# Tuning an antibody Fv against an AsnC/Lrp ligand-binding domain

The starting design is an antibody Fv that sits across two helices and the neighboring loops of its target, an AsnC/Lrp ligand-binding domain protein from an unclassified Candidatus Bathyarchaeota organism. All structures and outcomes here are computed predictions, and none comes from an assay.

Target: MVSIAYILINMDIGKGSVLTEALKEIPEIKELYNVYGIYDYVVRVEAETIDQLKYIIAKKIRPLNHIKSTLTMIAIE

Starting Fv: VH: QVQLQQPGAELVKPGASVKLSCKASGYTFTNHFINWVKQRPGQGLEWIGNIVLAEGLTHYNEKFKNKATLTVDTSSSTAYMQLSSLTSDDSAVYYCANWFMREAYWGQGTLVTVSA VL: DIVMTQAAPSVPVTPGESVSISCRSSKSLVGSFGINFVYWFLQRPGQSPQLLIYRASKRYSGVPDRFSGSGSGTAFTLRISRVEAEDVGVYYCLQDYSLSHTFGAGTKLELK

Structure prediction before any mutation:
């Protein structure tokens, strides 16, 4: 059983390849998509619990350079 | 330049508790979690747990859940580890360290000696 | 927990020779994008550990090119070419694939 979060990411202009390579170095990120719309990327994060999802986001994603803003969606059922 | 500052030594009695500090400095806020690592004399490295400095979120090695308590003072960028109910098995050097993707920084370690 | 096994507790070496240090994991450490989540640290006598290799094969800044890492999945190797006296110490692998990190037991490099 896994808990799932999707994180929508806006990034600094021109930094897409740098941020993408950093995201790929996070073992809990299972999918990464460049998307068309208000946000630039969507990542799927998997963990055993919701508390672990919050931990991963705070420890490994939010500290990354070039992120302007994020929106976190934790899947419930 | 990231620096992790730890006191050099603590002498404590069996049954007591000790609170070890690790002050992080010389960097931006983006590198802010602290791992704690135990090394008994002549032994290997053993991961205790870590804490996210900005939010106080923790994850523990199950072996240490009832021995170690990790806290943080976010205003001073200082992480703490309290070790409870000390025995001679707790005599060790305790490191704080940050490893994240492509970087790692280690404190100099605090030697804890548990002696009657 | 993921077990990290360094089968050799020590390796004697003559200065100028090359040596390899092995680390195996109980679970694959490769992520969804092909990256292996293994660090190698050196602890010289009386010192704190220092980073040598991250992501199984990438040398940390300032680490001499005689150090190299290789391997994938469950088997990883640290190679030291032309060993020098300053390379004496204990070498540890660490996995950061899971949230519960695990060190290998260490391999001591000794000069003969």

Numbering is sequential along each chain. On one helix, target Tyr55 meets heavy-chain Asn50, Val52, Leu57 and His59, plus light-chain Leu99. Nearby, heavy-chain Phe33 lies against target Lys59, and heavy-chain Glu55 forms a salt bridge with target Arg62.

On the other helix, target Glu25 pairs with heavy-chain Arg102 and light-chain Arg55, and light-chain aromatic rings cover the stretch that follows. Heavy-chain Phe100 and Met101 reach between the two regions. Each variant is built on the current lead and compared with it, beginning with this design.

## Light-chain Y97S and L99P

This pair of CDR-L3 swaps is predicted to weaken binding severely. Light-chain Tyr97 rests on target Pro27, and Leu99 fits against target Gln52, Tyr55 and Ile56. The variant has no reliable docked structure, so its contacts are unknown. Serine gives up a ring and proline constrains the backbone, and either could be costly.

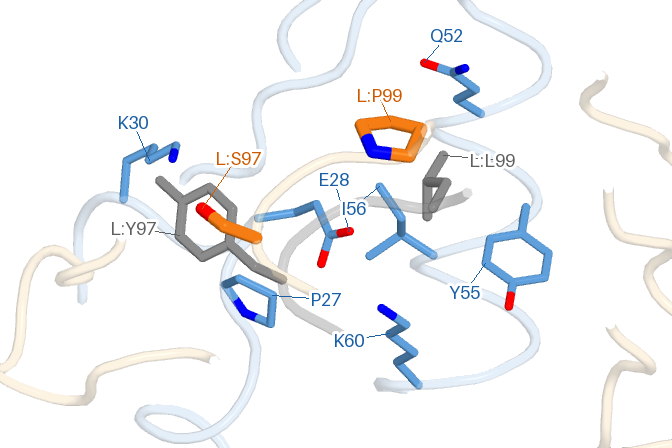
Light-chain Y97S and L99P near target Pro27, Gln52, Tyr55 and Ile56, with old side chains gray, new ones orange and target residues blue. Each close-up shows one of several predicted models, with close polar atoms joined by dashes; only those that persist from model to model count as bonds in the text.

## Heavy-chain H59Y and light-chain F33G

The calculation strongly disfavors this variant. In the lead, heavy-chain His59 touches target Tyr55, while light-chain Phe33 spreads over target Lys24, Ile29, Glu31 and Leu32. Afterward, the Fv cannot be placed with confidence. Removing that broad ring is the obvious suspect, though the bulkier tyrosine may contribute.

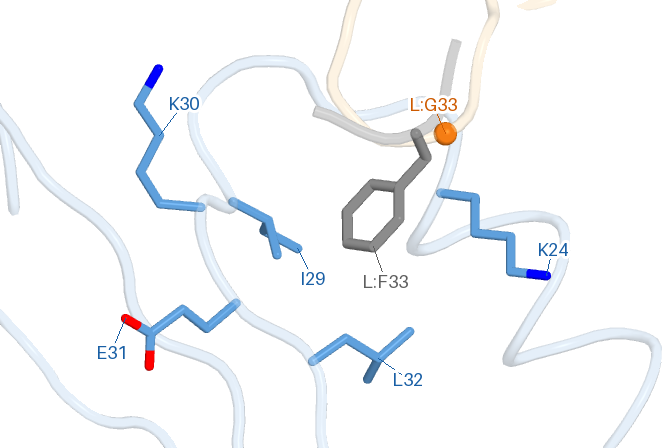
Light-chain F33G beside target Lys24, Ile29, Glu31 and Leu32.

## Light-chain S32G and L99S

Together these give a large predicted loss. Light-chain Ser32 normally touches target Lys30, and Leu99 supplies nonpolar surface beside target Tyr55 and Ile56. No dependable binding geometry emerges. Serine would cover that patch poorly, and glycine may loosen CDR-L1.

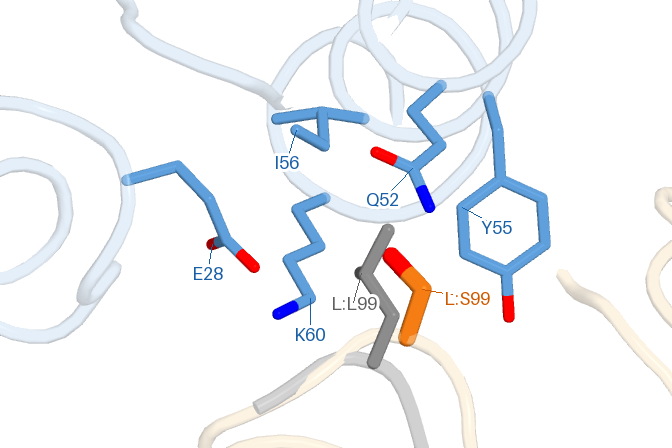
Light-chain L99S near target Gln52, Tyr55 and Ile56.

## Heavy-chain F100L and M101F

Predicted binding is about unchanged, so the lead stays. In CDR-H3, Phe100 lies against target Lys60 and Leu64, whereas leucine only grazes target Lys59. At position 101, phenylalanine keeps methionine's contacts with target Glu25, Ile26 and Leu64 but misses Ala22. The loop seems to tolerate this reshuffling of hydrophobic bulk.

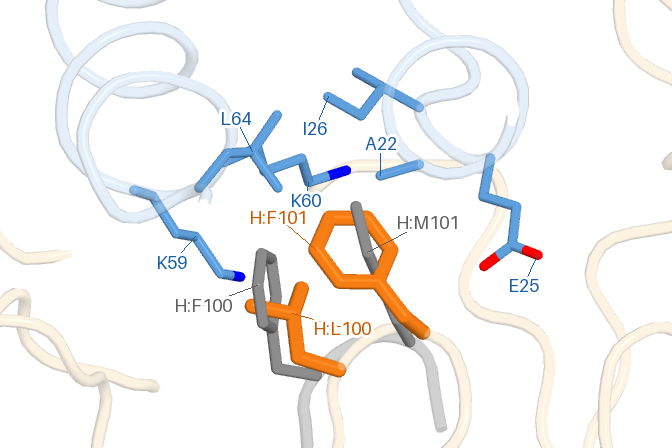
Heavy-chain F100L and M101F among target Ala22, Glu25, Ile26, Lys59, Lys60 and Leu64.

## Heavy-chain N31K and light-chain R55K

These swaps are predicted to strengthen binding, and the variant becomes the current lead. In CDR-H1, heavy-chain Asn31 has no consistent contact, while lysine just reaches target Pro63. In CDR-L2, light-chain Lys55 keeps the salt bridge to target Glu25 and also lies against that residue. Light-chain Ile35 loses target Lys24. A snugger fit at the glutamate could explain the gain, but neither swap is tested alone.

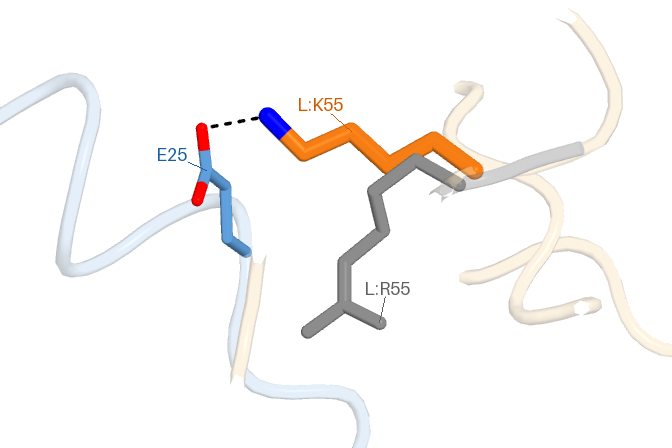
Light-chain R55K beside target Glu25.

## Heavy-chain F100D and R102Y

This combination is expected to hurt badly. Aspartate loses the contacts of Phe100 with target Lys60 and Leu64, and tyrosine loses the salt bridge from Arg102 to target Glu25. Neither finds a lasting partner, and the light-chain Lys55 salt bridge disappears too. CDR-H3 has shed both a hydrophobic contact and a complementary charge, which probably explains the damage.

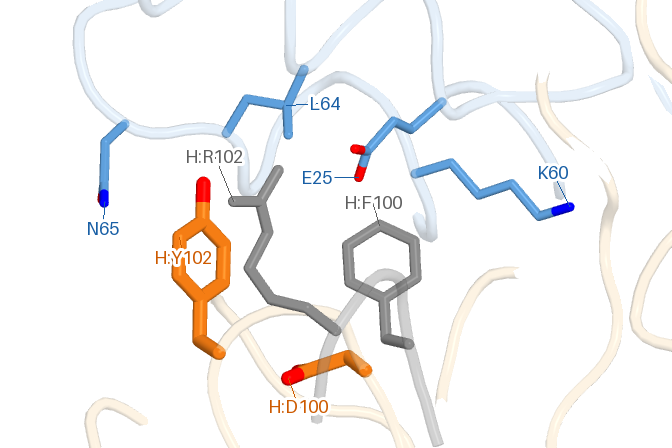
Heavy-chain F100D and R102Y near target Glu25, Lys60 and Leu64.

## Heavy-chain F33P and M101Q

The result is a predicted loss. Proline still touches target Lys59, as Phe33 does, but heavy-chain Val52 loses target Tyr55. Gln101 trades methionine's broad packing for a hydrogen bond to the backbone of target Ala22, and heavy-chain Lys31 gains one to target Asn65. The new bonds apparently do not make up for the lost packing or any strain from proline.

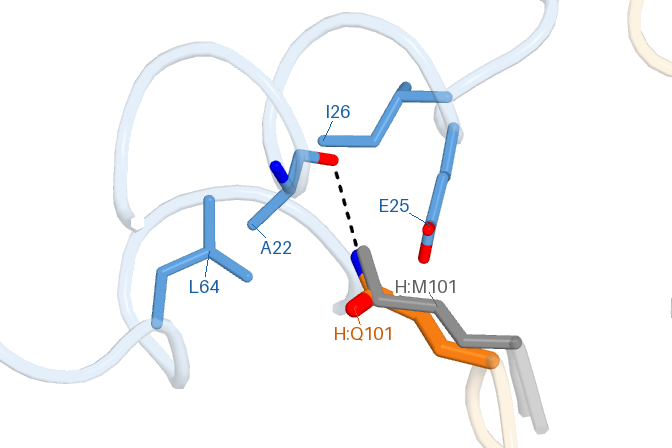
Heavy-chain M101Q near target Ala22, Glu25, Ile26 and Leu64.

## Heavy-chain R102W and light-chain L99I

This variant is computed to be unfavorable. Light-chain Ile99 keeps leucine's contacts with target Gln52, Tyr55 and Ile56. Heavy-chain Trp102, however, only brushes target Glu25, and neighboring Met101 loses target Leu64. The missing salt bridge is the likelier cause, since a neutral ring cannot offset a carboxylate's charge.

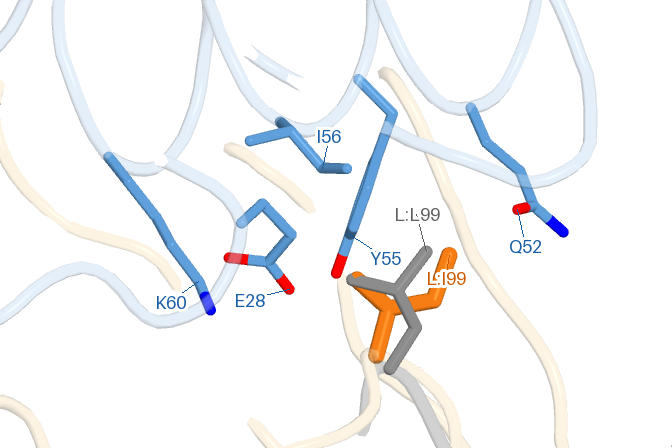
Light-chain L99I against target Gln52, Tyr55 and Ile56.

## Heavy-chain F33M and R102H

Binding is predicted to weaken sharply. Methionine keeps the position 33 contact with target Lys59, but histidine, shorter than arginine and mostly neutral, no longer holds target Glu25. Heavy-chain Val52, Phe100 and Met101 lose target Ala58, Lys60 and Leu64, respectively, although heavy-chain Glu55 picks up Ala58. That spread suggests a shift in how the heavy chain sits.

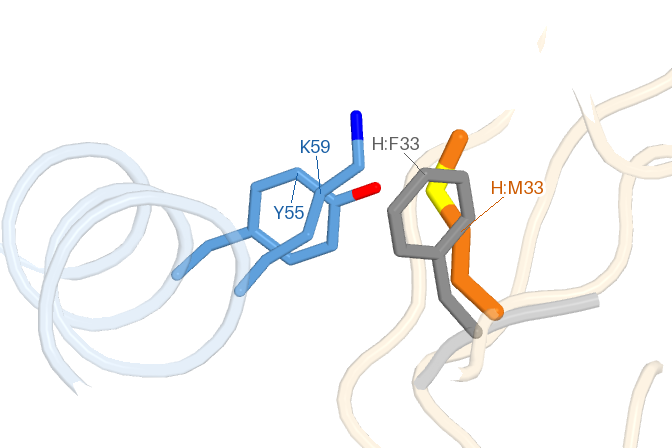
Heavy-chain F33M beside target Tyr55 and Lys59.

## Heavy-chain H32N and M101Q

The calculation favors this pair, which becomes the current lead. Position 32 has no regular target contact before or after. Gln101 gives up methionine's contacts with target Ile26 and Leu64, but hydrogen-bonds to the backbone of target Ala22 and lies against Glu25. Heavy-chain Asn50 also gains packing with target Tyr55 and Lys59.

Since M101Q appears in the earlier loss alongside F33P, proline now looks like the culprit there. An indirect benefit from Asn32 is also possible, so glutamine cannot take sole credit.

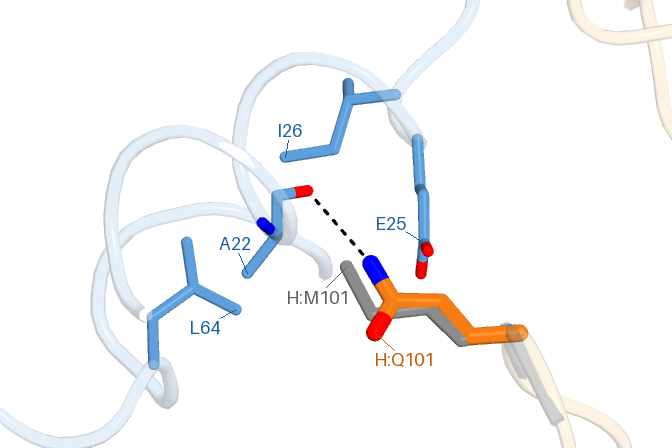
Heavy-chain M101Q with target Ala22, Glu25, Ile26 and Leu64.

## Heavy-chain R102N and light-chain L99H

A large loss is predicted. Heavy-chain Asn102 drops the salt bridge to target Glu25 and finds no replacement. Light-chain His99 keeps target Gln52 and Ile56 and adds a hydrogen bond to Glu28, but leaves Tyr55. Heavy-chain Asn50 also loses target Lys59. The added bond seems a poor exchange for the charge pair and packing.

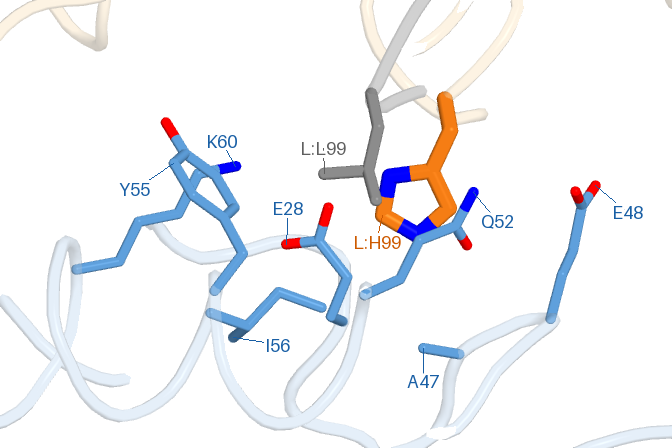
Light-chain L99H near target Glu28, Gln52, Tyr55 and Ile56.

## Heavy-chain F33A and light-chain F37A

These alanines are computed to be highly unfavorable. Heavy-chain Ala33 still touches target Lys59, but light-chain Ala37 only skims Pro27, where the ring covers both Glu25 and Pro27. Heavy-chain Asn50 loses its packing and Gln101 its backbone hydrogen bond, while Phe100 gains target Pro63. The rings may support their neighbors as well as covering the target.

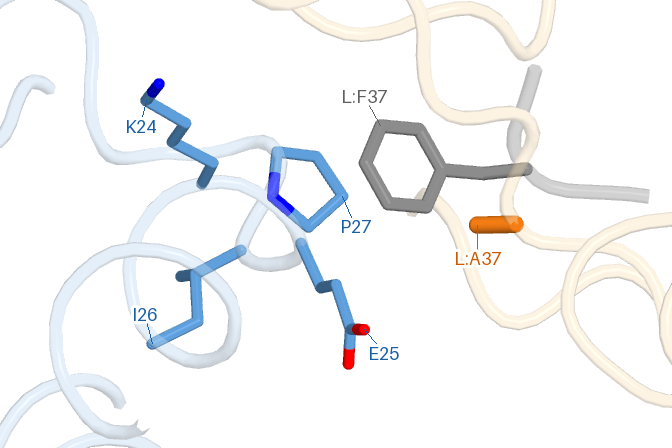
Light-chain F37A beside target Glu25, Ile26 and Pro27.

## Heavy-chain F33Y and Q101H

This variant is expected to hurt considerably. Tyr33 keeps the contact with target Lys59. His101 replaces the hydrogen bond to target Ala22 with bonds to Glu25, including its backbone. Meanwhile, heavy-chain Lys31 loses target Pro63, and Asn50 loses its packing with target Tyr55 and Lys59. Those losses may matter, but the contacts do not readily explain so large a drop.

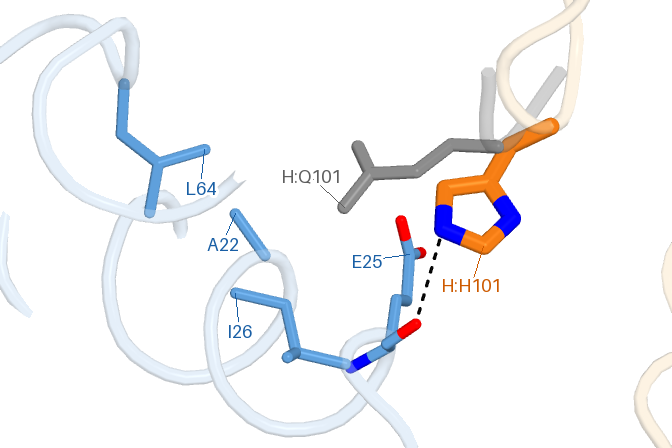
Heavy-chain Q101H near target Ala22 and Glu25.

## Heavy-chain K31Q and light-chain S32W

Here the calculation predicts much weaker binding. Heavy-chain Gln31 makes only glancing contact with target Pro63, which lysine rests against in the lead. Light-chain Trp32 merely grazes target Ile29 and Lys30, where serine sits against Lys30. Light-chain Phe33 loses target Glu31, and heavy-chain Asn50 loses Lys59. Tryptophan's bulk may be displacing CDR-L1.

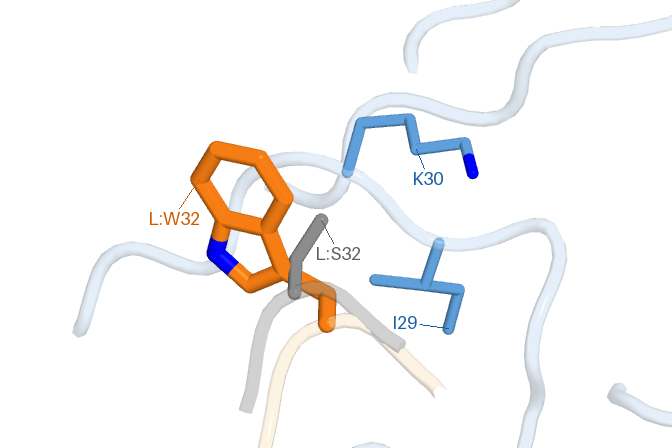
Light-chain S32W beside target Ile29 and Lys30.

## Heavy-chain N50S and light-chain I35V

This is a predicted gain, and both swaps carry into the current lead. In CDR-H2, heavy-chain Ser50 gives up asparagine's hydrogen bond to target Tyr55 and only lightly touches Tyr55 and Lys59. Light-chain Val35 brushes target Lys24 and Glu25, where isoleucine sits against Glu25. Light-chain Phe37, however, gains target Ile26. Smaller side chains may let their neighbors settle, though the contacts alone do not account for the improvement.

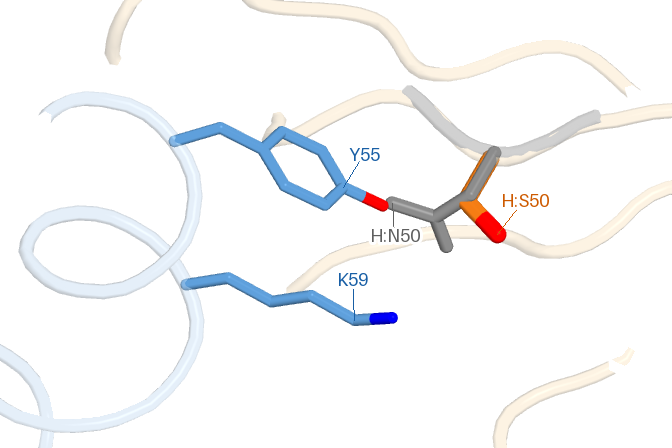
Heavy-chain N50S near target Tyr55 and Lys59.

## Light-chain V35M and F37Q

The calculation disfavors these CDR-L1 swaps. Met35 makes fuller contact with target Glu25 than valine does. Gln37 hydrogen-bonds to that residue's backbone and keeps target Pro27, but loses the ring's packing against Glu25 and Ile26. Light-chain Lys55 trades its salt bridge for a backbone hydrogen bond, heavy-chain Gln101 shifts its packing from target Glu25 to Ala22, and light-chain Phe33 loses target Lys30. The lost ring and charge pair plausibly outweigh the new bonds.

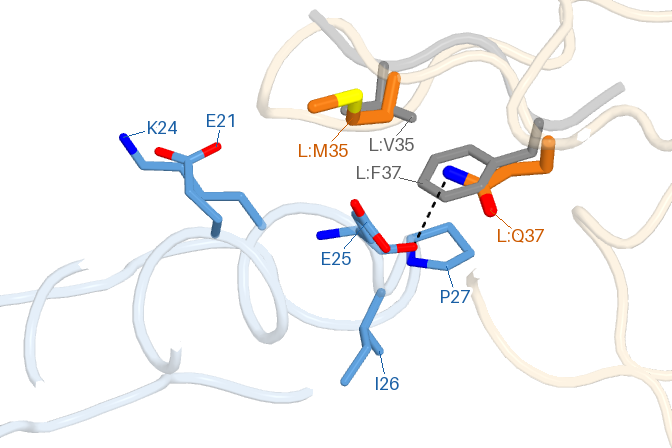
Light-chain V35M and F37Q around target Lys24, Glu25, Ile26 and Pro27.

## Heavy-chain H59N and light-chain D96N

The pair is predicted to weaken binding greatly. Heavy-chain Asn59 still contacts target Tyr55. Light-chain Asn96 grazes target Pro27, as aspartate does, and now also Lys60, while heavy-chain Phe100 loses target Leu64. Removing a negative charge near the target's lysines might matter, but these modest contact changes leave the size of the loss unexplained.

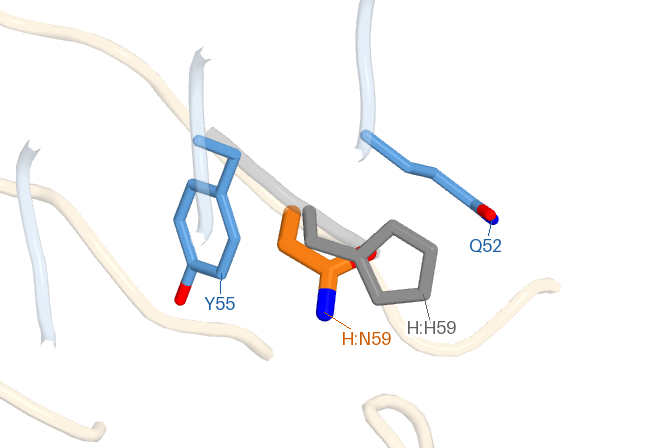
Heavy-chain H59N near target Gln52 and Tyr55.

## The final design

The best design overall carries heavy-chain N31K, H32N, N50S and M101Q with light-chain I35V and R55K. It is predicted to bind far better than the start, and its interface is modelled with confidence.

Final Fv: VH: QVQLQQPGAELVKPGASVKLSCKASGYTFTKNFINWVKQRPGQGLEWIGSIVLAEGLTHYNEKFKNKATLTVDTSSSTAYMQLSSLTSDDSAVYYCANWFQREAYWGQGTLVTVSA VL: DIVMTQAAPSVPVTPGESVSISCRSSKSLVGSFGVNFVYWFLQRPGQSPQLLIYKASKRYSGVPDRFSGSGSGTAFTLRISRVEAEDVGVYYCLQDYSLSHTFGAGTKLELK

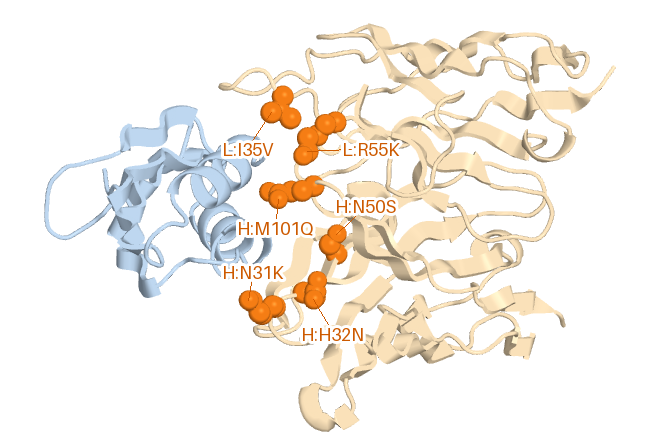
The final complex, with the target pale blue, the binder pale orange and side chains that differ from the start as orange spheres.

## What this target wants from a binder

The predictions favor positive charges around target Glu25, supplied by heavy-chain Arg102 and light-chain Lys55. Every variant that replaces Arg102 fares worse, though each carries a second swap. Beside these charges, heavy-chain Gln101 offers a hydrogen bond to the backbone of target Ala22.

They also favor keeping the aromatic cover: light-chain Phe33 over target Lys24 and Ile29 through Leu32, light-chain Phe37 and Tyr97 around target Pro27, and heavy-chain Phe33 against target Lys59. Heavy-chain position 100 appears to want a hydrophobic side chain near target Lys60 and Leu64.

Around target Tyr55, the favored design keeps nonpolar contact from heavy-chain Val52 and Leu57 and light-chain Leu99, along with heavy-chain His59. Heavy-chain Glu55 still pairs with target Arg62, although it is never varied. Small side chains suit heavy-chain 50 and light-chain 32 and 35.

The calculations argue against neutralizing heavy-chain 102 or stripping away the rings, and they suggest caution with light-chain Asp96 despite its faint contact. A new hydrogen bond is not enough to make a variant favorable, particularly when a salt bridge or packing is lost along the way.